The starting design is an antibody Fv that sits mainly against the loops of a bacterial DUF488 domain-containing protein, with its light chain also reaching a helical stretch.

Target sequence: MTVRIVRLGSPRTEDEGTRIGTVRRPPRGVPKAEFASGNWYDVWYPNLAPSLETMKLGQAAASPEQWRAFEKQYKSEMSTPETSRTIELLATLSRQSNFSVGCYCEDEAHCHRSILRHLLEQAGADVHP

Starting design: VH: EVQLVQSGAEVKKPGESLKISCKGSGYSMDTSWIGWVRQMPGKGLEWMGIILQSNGITRYSPSFQGQVTISADKSISTAYLQWSSLKASDTAMYYCAREGLEHYGFDFWGQGTLVTVSS VL: DIVMTQSPDSLAVSLGERATINCKSSQSLVNIYDGVNDLAWYQQKPGQPPKLLIYWATFRASGVPDRFSGSGSGTDFTLTISSLQAEDVAVYYCQQTVQIPDTFGQGTKVEIK

The two are predicted to dock like this:
């Protein structure tokens, strides 16, 4: 059993399980009834998305140093009791069931889902490669 | 890098059909909205509609609903704008543009396709 | 539909001086999910496609000089060019993106005085 880190809107894998959207906003222009069937997500969970202030850092990042500032701030936000306990819960569940978490960005390396991957790994999750 | 390359200028007569294209590269087709914007000679920008290229979901401005068809072919990364019967009032510059992720402003634009409809 | 009204329709400004363009919407542009103002600004130079300058009312797009800034909230927004350069001669448009269909302002032409 494993958790996958996916790009929202991408095709589903056969055994992906529930797709969790860790994003601030639903997909634009898509009716709610089509969120699941359009491969966006099954559950909207903005609590693991970056805050607006952190999003500003990510949008402005043009250098490795600026990206590291985004990364540091996102990790700080994921260290609160609510977020850290959620990450621990997801990590435990990943060893017993299949599910995925994701965001919209094209490139995982420049999206909070790359950092969320590492946080889940650090919490003991079974993360699909 | 993101690029949008539009088909060339068109000179048509009223009543003729036309399909113009916008070929994209450097971005994901699964989550990318492409919009079409009309600019009549000497006038401002008019939002015509958007399409999600992955599955063809479209949203039109009421002013353009039923007047044009927006479509896409994901297999060749191309969006289309189509008229079944052109009018002289369709003479304009037509731009395609990609919506930016989560902010929805058009962050990349095609070079434009000039459509001239005259007798 | 949300009506976007720009003022002035045209503006003549001396090189190096401040240019100010206003944009007013008929409804709030605050996104209900995160409280962000969904307002963009574009520059269109003669013979060119538009170029995104500002999104979310205040964020400069990549590669946009820092003399361009956006401000405002709710229904009232401003684009400021702090020190006008010759290459800034263009028509400027605001656009709301909070509600489909998106709508543009009518444009403001900026010229050198």
């Amino acid at each position: 059993m494993t958790v996958r880190i996916v790009r929202l809107g991408s095709p589903r894998t056969e055994d992906e399980g529930t797709r969790i959207g860790t994003v601030r906003r639903p997909p634009r222009g898509v009716p709610k009834a089509e969120f699941a069937s359009g491969n966006w997500y099954d559950v909207w969970y903005p609590n693991l998305a970056p805050s607006l202030e952190t999003m500003k850092l990510g949008q402005a990042a043009a250098s490795p140093e600026q990206w590291r500032a985004f990364e540091k701030q996102y990790k700080s936000e994921m260290s609160t009791p609510e977020t850290s306990r959620t990450i621990e819960l997801l990590a435990t569940l990943s060893r017993q069931s299949n599910f995925s978490v994701g965001c919209y960005c094209e490139d995982e390396a420049h999206c909070h889902r790359s950092i969320l991957r590492h946080l889940l790994e650090q919490a003991g999750a079974d993360v699909h490669p | 890098e993101v690029q949008l390359v539009q088909s060339g200028a068109e000179v048509k007569k009223p009543g003729e059909s036309l399909k113009i294209s916008c070929k994209g590269s450097g971005y994901s087709m699964d989550t990318s909205w492409i919009g079409w914007v009309r600019q009549m000679p000497g006038k401002g920008l008019e939002w015509m509609g958007i399409i999600l290229q992955s599955n063809g979901i479209t949203r039109y401005s009421p002013s353009f609903q039923g007047q044009v068809t927006i479509s896409a072919d994901k297999s060749i990364s191309t969006a289309y704008l189509q008229w079944s019967s052109l009018k002289a009032s369709d003479t304009a510059m037509y731009y395609c543009a990609r919506e930016g992720l989560e902010h929805y402003g058009f962050d990349f634009w095609g070079q434009g396709t000039l459509v001239t409809v005259s007798s | 539909d949300i009506v976007m009204t720009q003022s002035p329709d045209s503006l003549a400004v001396s090189l190096g001086e401040r240019a100010t363009i206003n944009c007013k919407s008929s409804q709030s542009l605050v996104n209900i999910y995160d409280g962000v103002n969904d307002l963009a600004w574009y520059q269109q130079k003669p013979g060119q496609p538009p170029k995104l300058l500002i999104y979310w009312a205040t964020f400069r797009a990549s590669g946009v000089p820092d003399r361009f800034s956006g401000s405002g909230s709710g229904t009232d927004f401003t684009l400021t060019i702090s020190s006008l350069q010759a290459e800034d001669v263009a028509v400027y448009y605001c656009q709301q993106t909070v509600q489909i269909p998106d709508t543009f302002g009518q444009g403001t032409k900026v010229e050198i005085k």

All structures and binding outcomes described here come from computation, not measurement. Binder residues carry the prefix H: (heavy) or L: (light), and target residues carry none. Numbering runs sequentially along each chain.

Target Arg28 lies against H:Trp33, H:Tyr104 and L:Ile100, forming salt bridges with H:Glu99 and L:Asp102. In the same loop, Arg25 pairs with L:Asp34 and L:Asp38. On one flank the heavy chain meets Arg7 and Trp40; on the other, the light chain meets helical Leu52, Lys56 and Gln59.

## Mutant 1: H:Thr31Phe, L:Tyr33Thr, L:Trp56His

Together these edits are predicted to be very unfavorable for binding. In CDR-H1, H:Phe31 keeps the threonine's Trp40 contact and adds Arg7, Leu8 and Gly9. In CDR-L1, however, L:Thr33 gives up Pro26, while L:His56 in CDR-L2 only grazes the target, as the tryptophan does. The backbone hydrogen bond from H:Glu102 to Arg25 also disappears. Losses along the arginine-rich loop may outweigh the new packing.

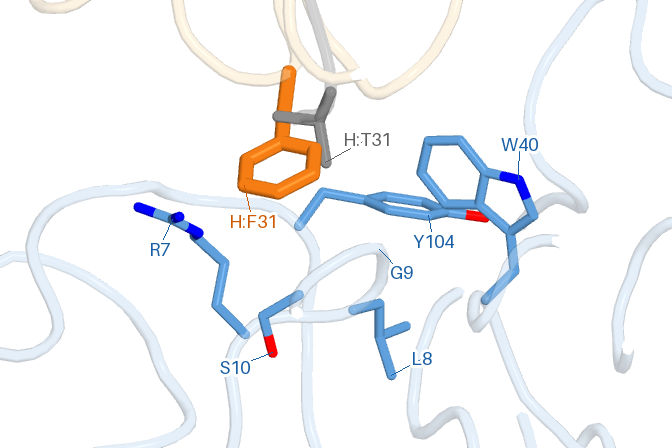
H:Thr31Phe beside Arg7, Leu8, Gly9 and Trp40, with the old side chain gray, the new one orange and target residues blue. These views use one predicted model apiece and draw its polar contacts as dashes; the text follows the consensus of the predictions, so the two can differ.

## Mutant 2: H:Asp30Trp, H:Glu99Tyr

The modelled interaction roughly keeps the strength of the starting design, which is retained. In CDR-H1, H:Trp30 trades a salt bridge with Arg7 for packing against Pro11. In CDR-H3, H:Tyr99 stays against Arg28, with a hydrogen bond replacing the salt bridge. The new contacts plausibly offset the lost charge pairs.

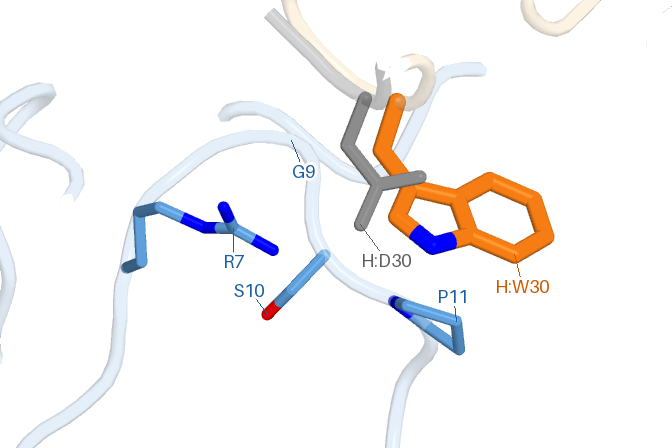
H:Asp30Trp with Arg7, Gly9, Ser10 and Pro11.

## Mutant 3: H:Leu101Gln, L:Asp102Ser

Here the edits keep predicted binding about steady and are not carried forward. In CDR-H3, the leucine's packing against target Tyr104 and Cys105 gives way to a backbone hydrogen bond to Gln59. In CDR-L3, serine drops the Arg28 salt bridge. That bridge seems dispensable here, perhaps because H:Glu99 still supplies a countercharge.

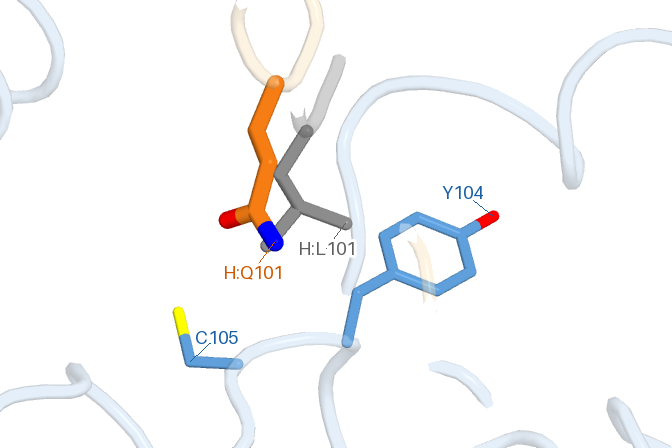
H:Leu101Gln with target Tyr104 and Cys105.

## Mutant 4: H:Leu52Phe, L:Asp34Ser

Versus the best design so far, this mutant is predicted to be much the weaker binder. The larger H:Phe52 in CDR-H2 loses the leucine's contact with Trp40. In CDR-L1, L:Ser34 loses the salt bridges to Arg24 and Arg25, and nearby L:Asn31 also leaves Arg25. Removing an acid beside adjacent arginines is probably costly, although either edit could contribute.

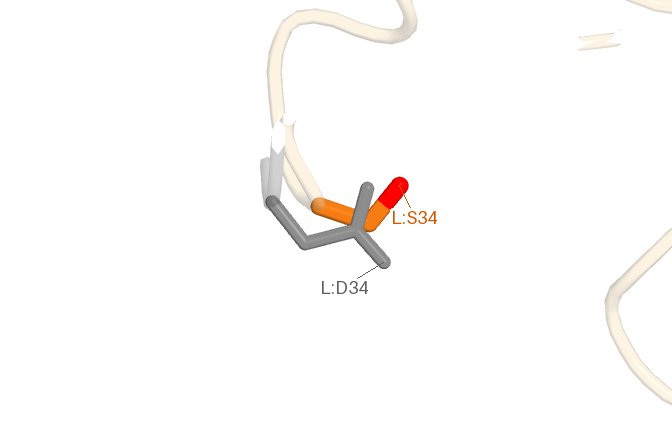
L:Asp34Ser, with the old binder overlaid on the new pose and no target residue near enough to draw.

## Mutant 5: H:Tyr104Asp, L:Val36Ile

With these edits, the binder is expected to hold the target less firmly. H:Asp104 in CDR-H3 remains against Arg28 and adds a salt bridge, while L:Ile36 in CDR-L1 touches Leu52 as valine does. The contacts do not explain the decline. Possibly another acid near an already paired arginine fails to repay the cost of shedding its water.

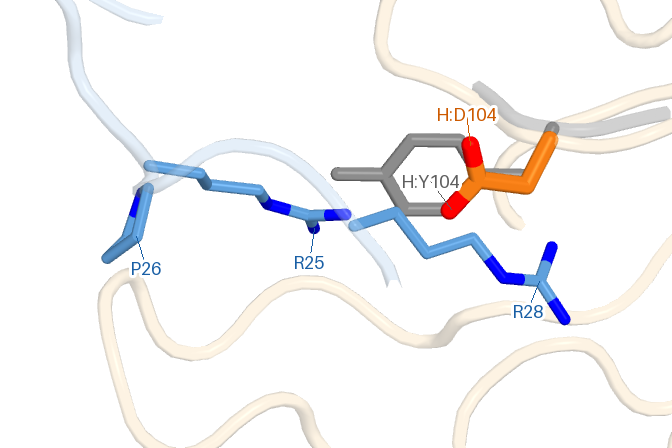
H:Tyr104Asp with Arg25, Pro26 and Arg28.

## Mutant 6: H:Tyr104Asp, L:Tyr33Gly, L:Phe59Trp

When these edits are applied, binding is expected to weaken greatly. This time H:Asp104 has no stable contact with the target. Glycine removes the ring that L:Tyr33 lays against Pro26 and Trp44, and may loosen its loop. In CDR-L2, L:Trp59 adds Leu52 to the existing Lys56 contact, apparently too little to compensate.

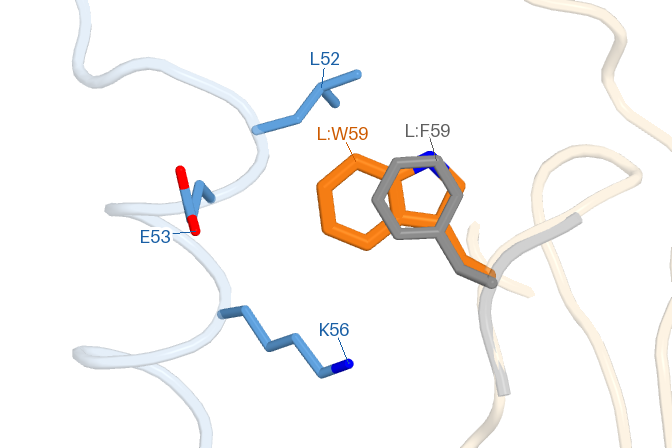
L:Phe59Trp with Leu52, Glu53 and Lys56, the old binder overlaid on the new pose.

## Mutant 7: H:Leu52Tyr, L:Asp102Tyr

This pair is computed to be unfavorable for binding. Like phenylalanine, tyrosine at H:52 loses Trp40, suggesting that an aromatic ring fits this spot less well than leucine. L:Tyr102 exchanges the Arg28 salt bridge for a hydrogen bond and packing. Since mutant 3 tolerates losing that bridge, suspicion leans toward H:Tyr52, though the bulk of L:Tyr102 could also matter.

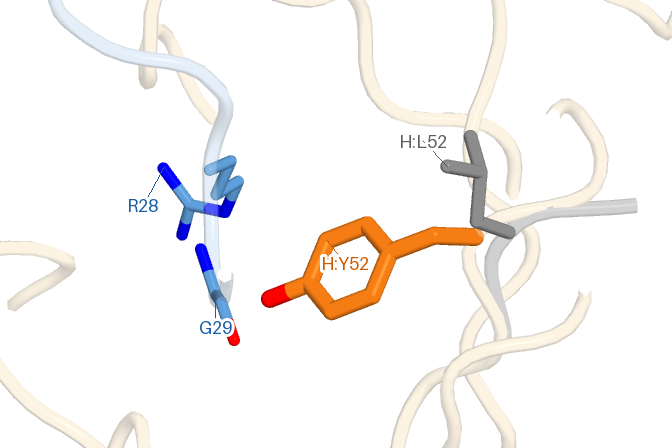
H:Leu52Tyr with Arg28 and Gly29, the old binder superimposed on the new pose.

## Mutant 8: H:Ile50Lys, L:Tyr55Ala

The modelled interaction loses much of its strength against the best design so far, still the starting one. In CDR-H2, lysine puts a positive charge near Arg28, which isoleucine merely brushes. Alanine removes the hydrogen bond between framework residue L:Tyr55 and Gln59, and H:Tyr104 also leaves Arg28. Charge repulsion and the missing bond are both plausible causes.

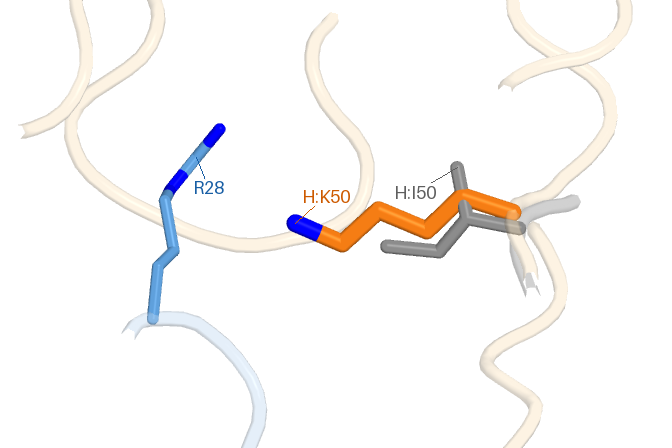
H:Ile50Lys beside Arg28.

## Mutant 9: H:Ser32Tyr, H:Ile50Gln, L:Val36Trp

Here the edits raise predicted binding, and all three are carried forward. Their direct effects look modest. H:Tyr32 in CDR-H1 just reaches Glu106, where serine has no steady contact; H:Gln50 still only skims Arg28; and L:Trp36 keeps Leu52.

Elsewhere, H:Tyr104 leaves Arg28, but H:Leu101 gains packing against Pro27 and Trp40 and a backbone-to-backbone hydrogen bond with Arg28. The benefit may therefore come indirectly, through the seating of CDR-H3.

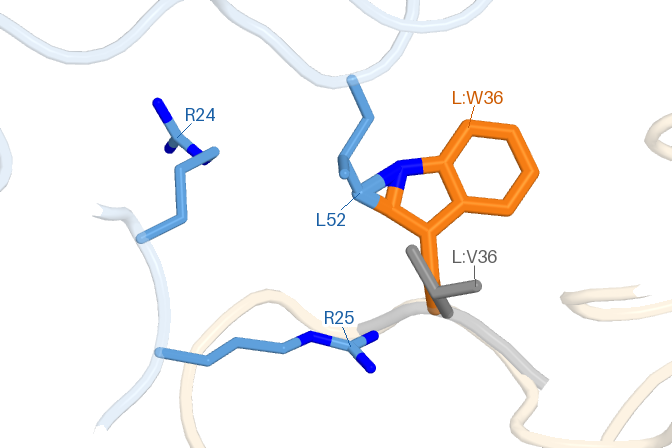
L:Val36Trp with Arg24, Arg25 and Leu52.

## Mutant 10: H:Ser28Asp, L:Trp36Ala

Versus mutant 9, this is predicted to be the stronger binder, and it becomes the best design so far. In CDR-H1, H:Asp28 turns a hydrogen bond with Arg7 into a salt bridge and keeps the backbone hydrogen bond to Glu106. L:Ala36 still reaches Leu52, so bulk there seems unnecessary.

H:Tyr32 now hydrogen-bonds to Glu106 and H:Tyr104 settles against Arg25 and Arg28, while H:Leu101 gives up its recent gains. Charge pairing at Arg7 is a plausible contributor, but neither edit is tested alone.

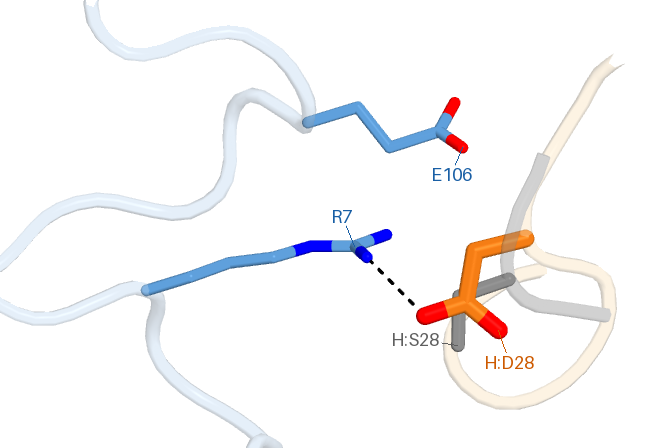
H:Ser28Asp with Arg7 and Glu106.

## Mutant 11: H:Gln50Trp, H:Ser54Asp, H:Asn55Tyr

With these CDR-H2 edits, the binder is expected to grip less firmly. Each replaces a glancing contact with a closer one. H:Trp50 lies against Arg28 and Gly29, H:Asp54 pairs with Arg7, and H:Tyr55 meets Trp40 and hydrogen-bonds to the backbone of Gly9 and Ser10. Meanwhile H:Asp28 loses its Arg7 salt bridge, and H:Thr31 leaves Gly9 and Trp40. The two binder loops appear to compete for the same patch.

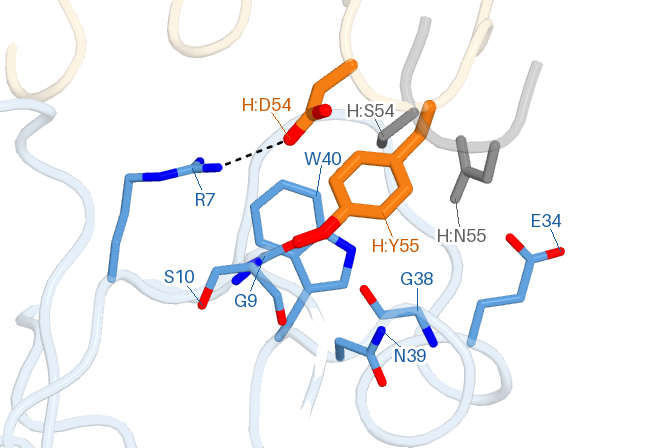
H:Asn55Tyr and H:Ser54Asp with Arg7, Gly9, Ser10, Glu34 and Trp40.

## Mutant 12: H:Tyr104Trp, L:Trp56Leu

When this pair is applied to mutant 10, predicted binding weakens sharply. L:Leu56 loses the tryptophan's packing against Leu52 and Met55. H:Trp104 lies against Met55 and Gln59 instead of Arg25 and Arg28, and CDR-H1 loses contacts with Gly9, Trp40 and Glu106. One reading is that shrinking L:56 opens space by the helix, drawing the new ring away from the arginines.

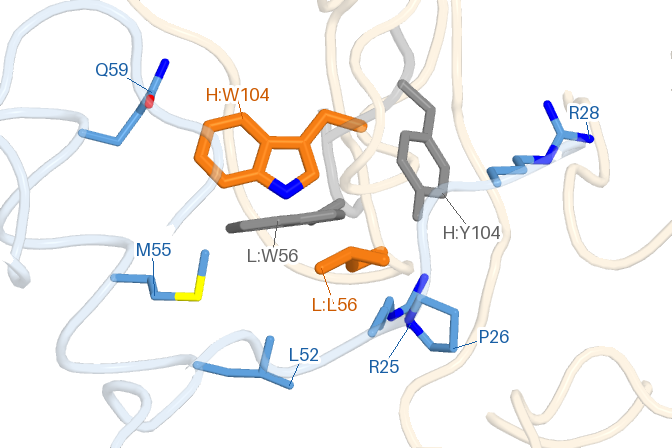
H:Tyr104Trp and L:Trp56Leu with Arg25, Arg28, Leu52, Met55 and Gln59.

## Mutant 13: H:Glu102Arg, L:Phe59Trp, L:Asp102Ser

These edits are predicted to be unfavorable, so mutant 10 stands. H:Arg102 in CDR-H3 touches target Tyr104 as glutamate does, and L:Trp59 spreads from Lys56 onto Leu52, Met55 and Gln59. But L:Ser102 drops the Arg28 salt bridge, H:Tyr104 leaves Arg25 and Arg28, and H:Tyr32 loses its bond to Glu106. Removing two acids while adding a base probably suits this arginine-rich surface poorly.

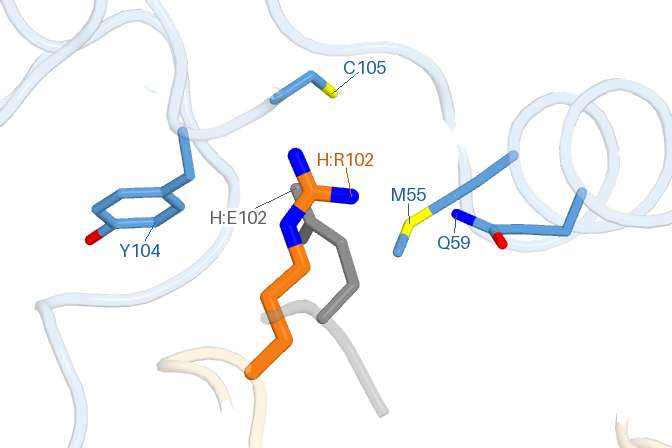
H:Glu102Arg with target Met55, Gln59, Tyr104 and Cys105.

## Mutant 14: H:Tyr104Trp, L:Phe59Leu

The modelled interaction gains strength over mutant 10, and both edits are kept. H:Trp104 now retains the tyrosine's contacts with Arg25 and Arg28, where a broad indole could favor cation–π interactions. L:Leu59 preserves the Lys56 contact. In addition, L:Trp56 reaches Lys56, H:Leu52 meets Trp40, and H:Glu102 forms a salt bridge with Arg24. The contrast with mutant 12 suggests that tryptophan at H:104 depends on its partners, perhaps on keeping L:Trp56.

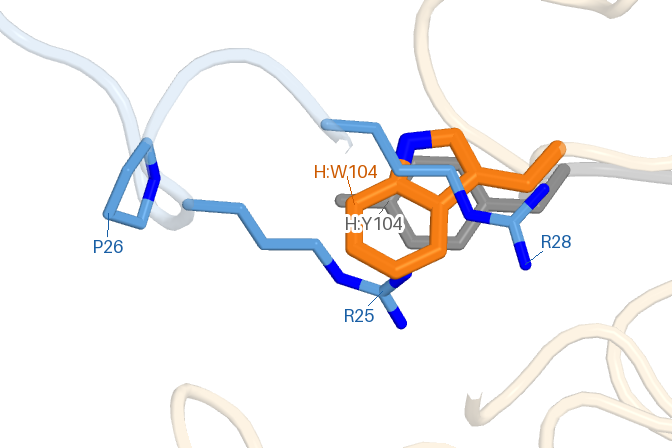
H:Tyr104Trp with Arg25, Pro26 and Arg28.

## The final design

Mutant 14 is the best overall, with a confidently modelled interface and far better predicted binding than the start. It carries H:Ser28Asp, H:Ser32Tyr, H:Ile50Gln, H:Tyr104Trp, L:Val36Ala and L:Phe59Leu.

Final design: VH: EVQLVQSGAEVKKPGESLKISCKGSGYDMDTYWIGWVRQMPGKGLEWMGQILQSNGITRYSPSFQGQVTISADKSISTAYLQWSSLKASDTAMYYCAREGLEHWGFDFWGQGTLVTVSS VL: DIVMTQSPDSLAVSLGERATINCKSSQSLVNIYDGANDLAWYQQKPGQPPKLLIYWATLRASGVPDRFSGSGSGTDFTLTISSLQAEDVAVYYCQQTVQIPDTFGQGTKVEIK

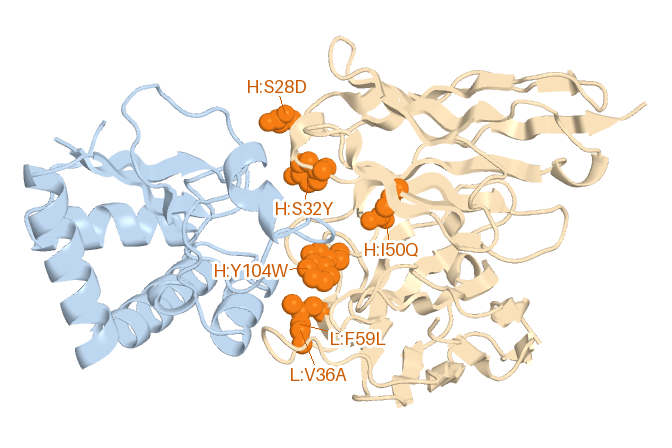
The whole final complex, with the target pale blue, the binder pale orange and side chains that differ from the start as orange spheres.

## What the target wants

The predictions favor surrounding the target's arginines with acids and aromatic rings, although every assignment is inferred from combined edits. The acids are H:Asp28 at Arg7, L:Asp34, L:Asp38 and H:Glu102 around Arg24 and Arg25, and H:Glu99 and L:Asp102 at Arg28, where either can sometimes be spared. The rings of H:Trp33, H:Trp104 and L:Tyr33 cover the loop from Arg25 to Gly29.

On the flanks, the favored designs keep leucine at H:52 near Trp40, tyrosine at H:32 for Glu106, and tyrosine at L:55 and tryptophan at L:56 by the helix. Alanine at L:36 and leucine at L:59 suffice.

The predictions discourage added positive charge at H:50 or H:102, aromatics at H:52, aspartate at H:104, removal of the acid at L:34, and smaller side chains at L:33 or L:56. Extra contacts on the flanks appear to offer little when they displace those already holding the arginines.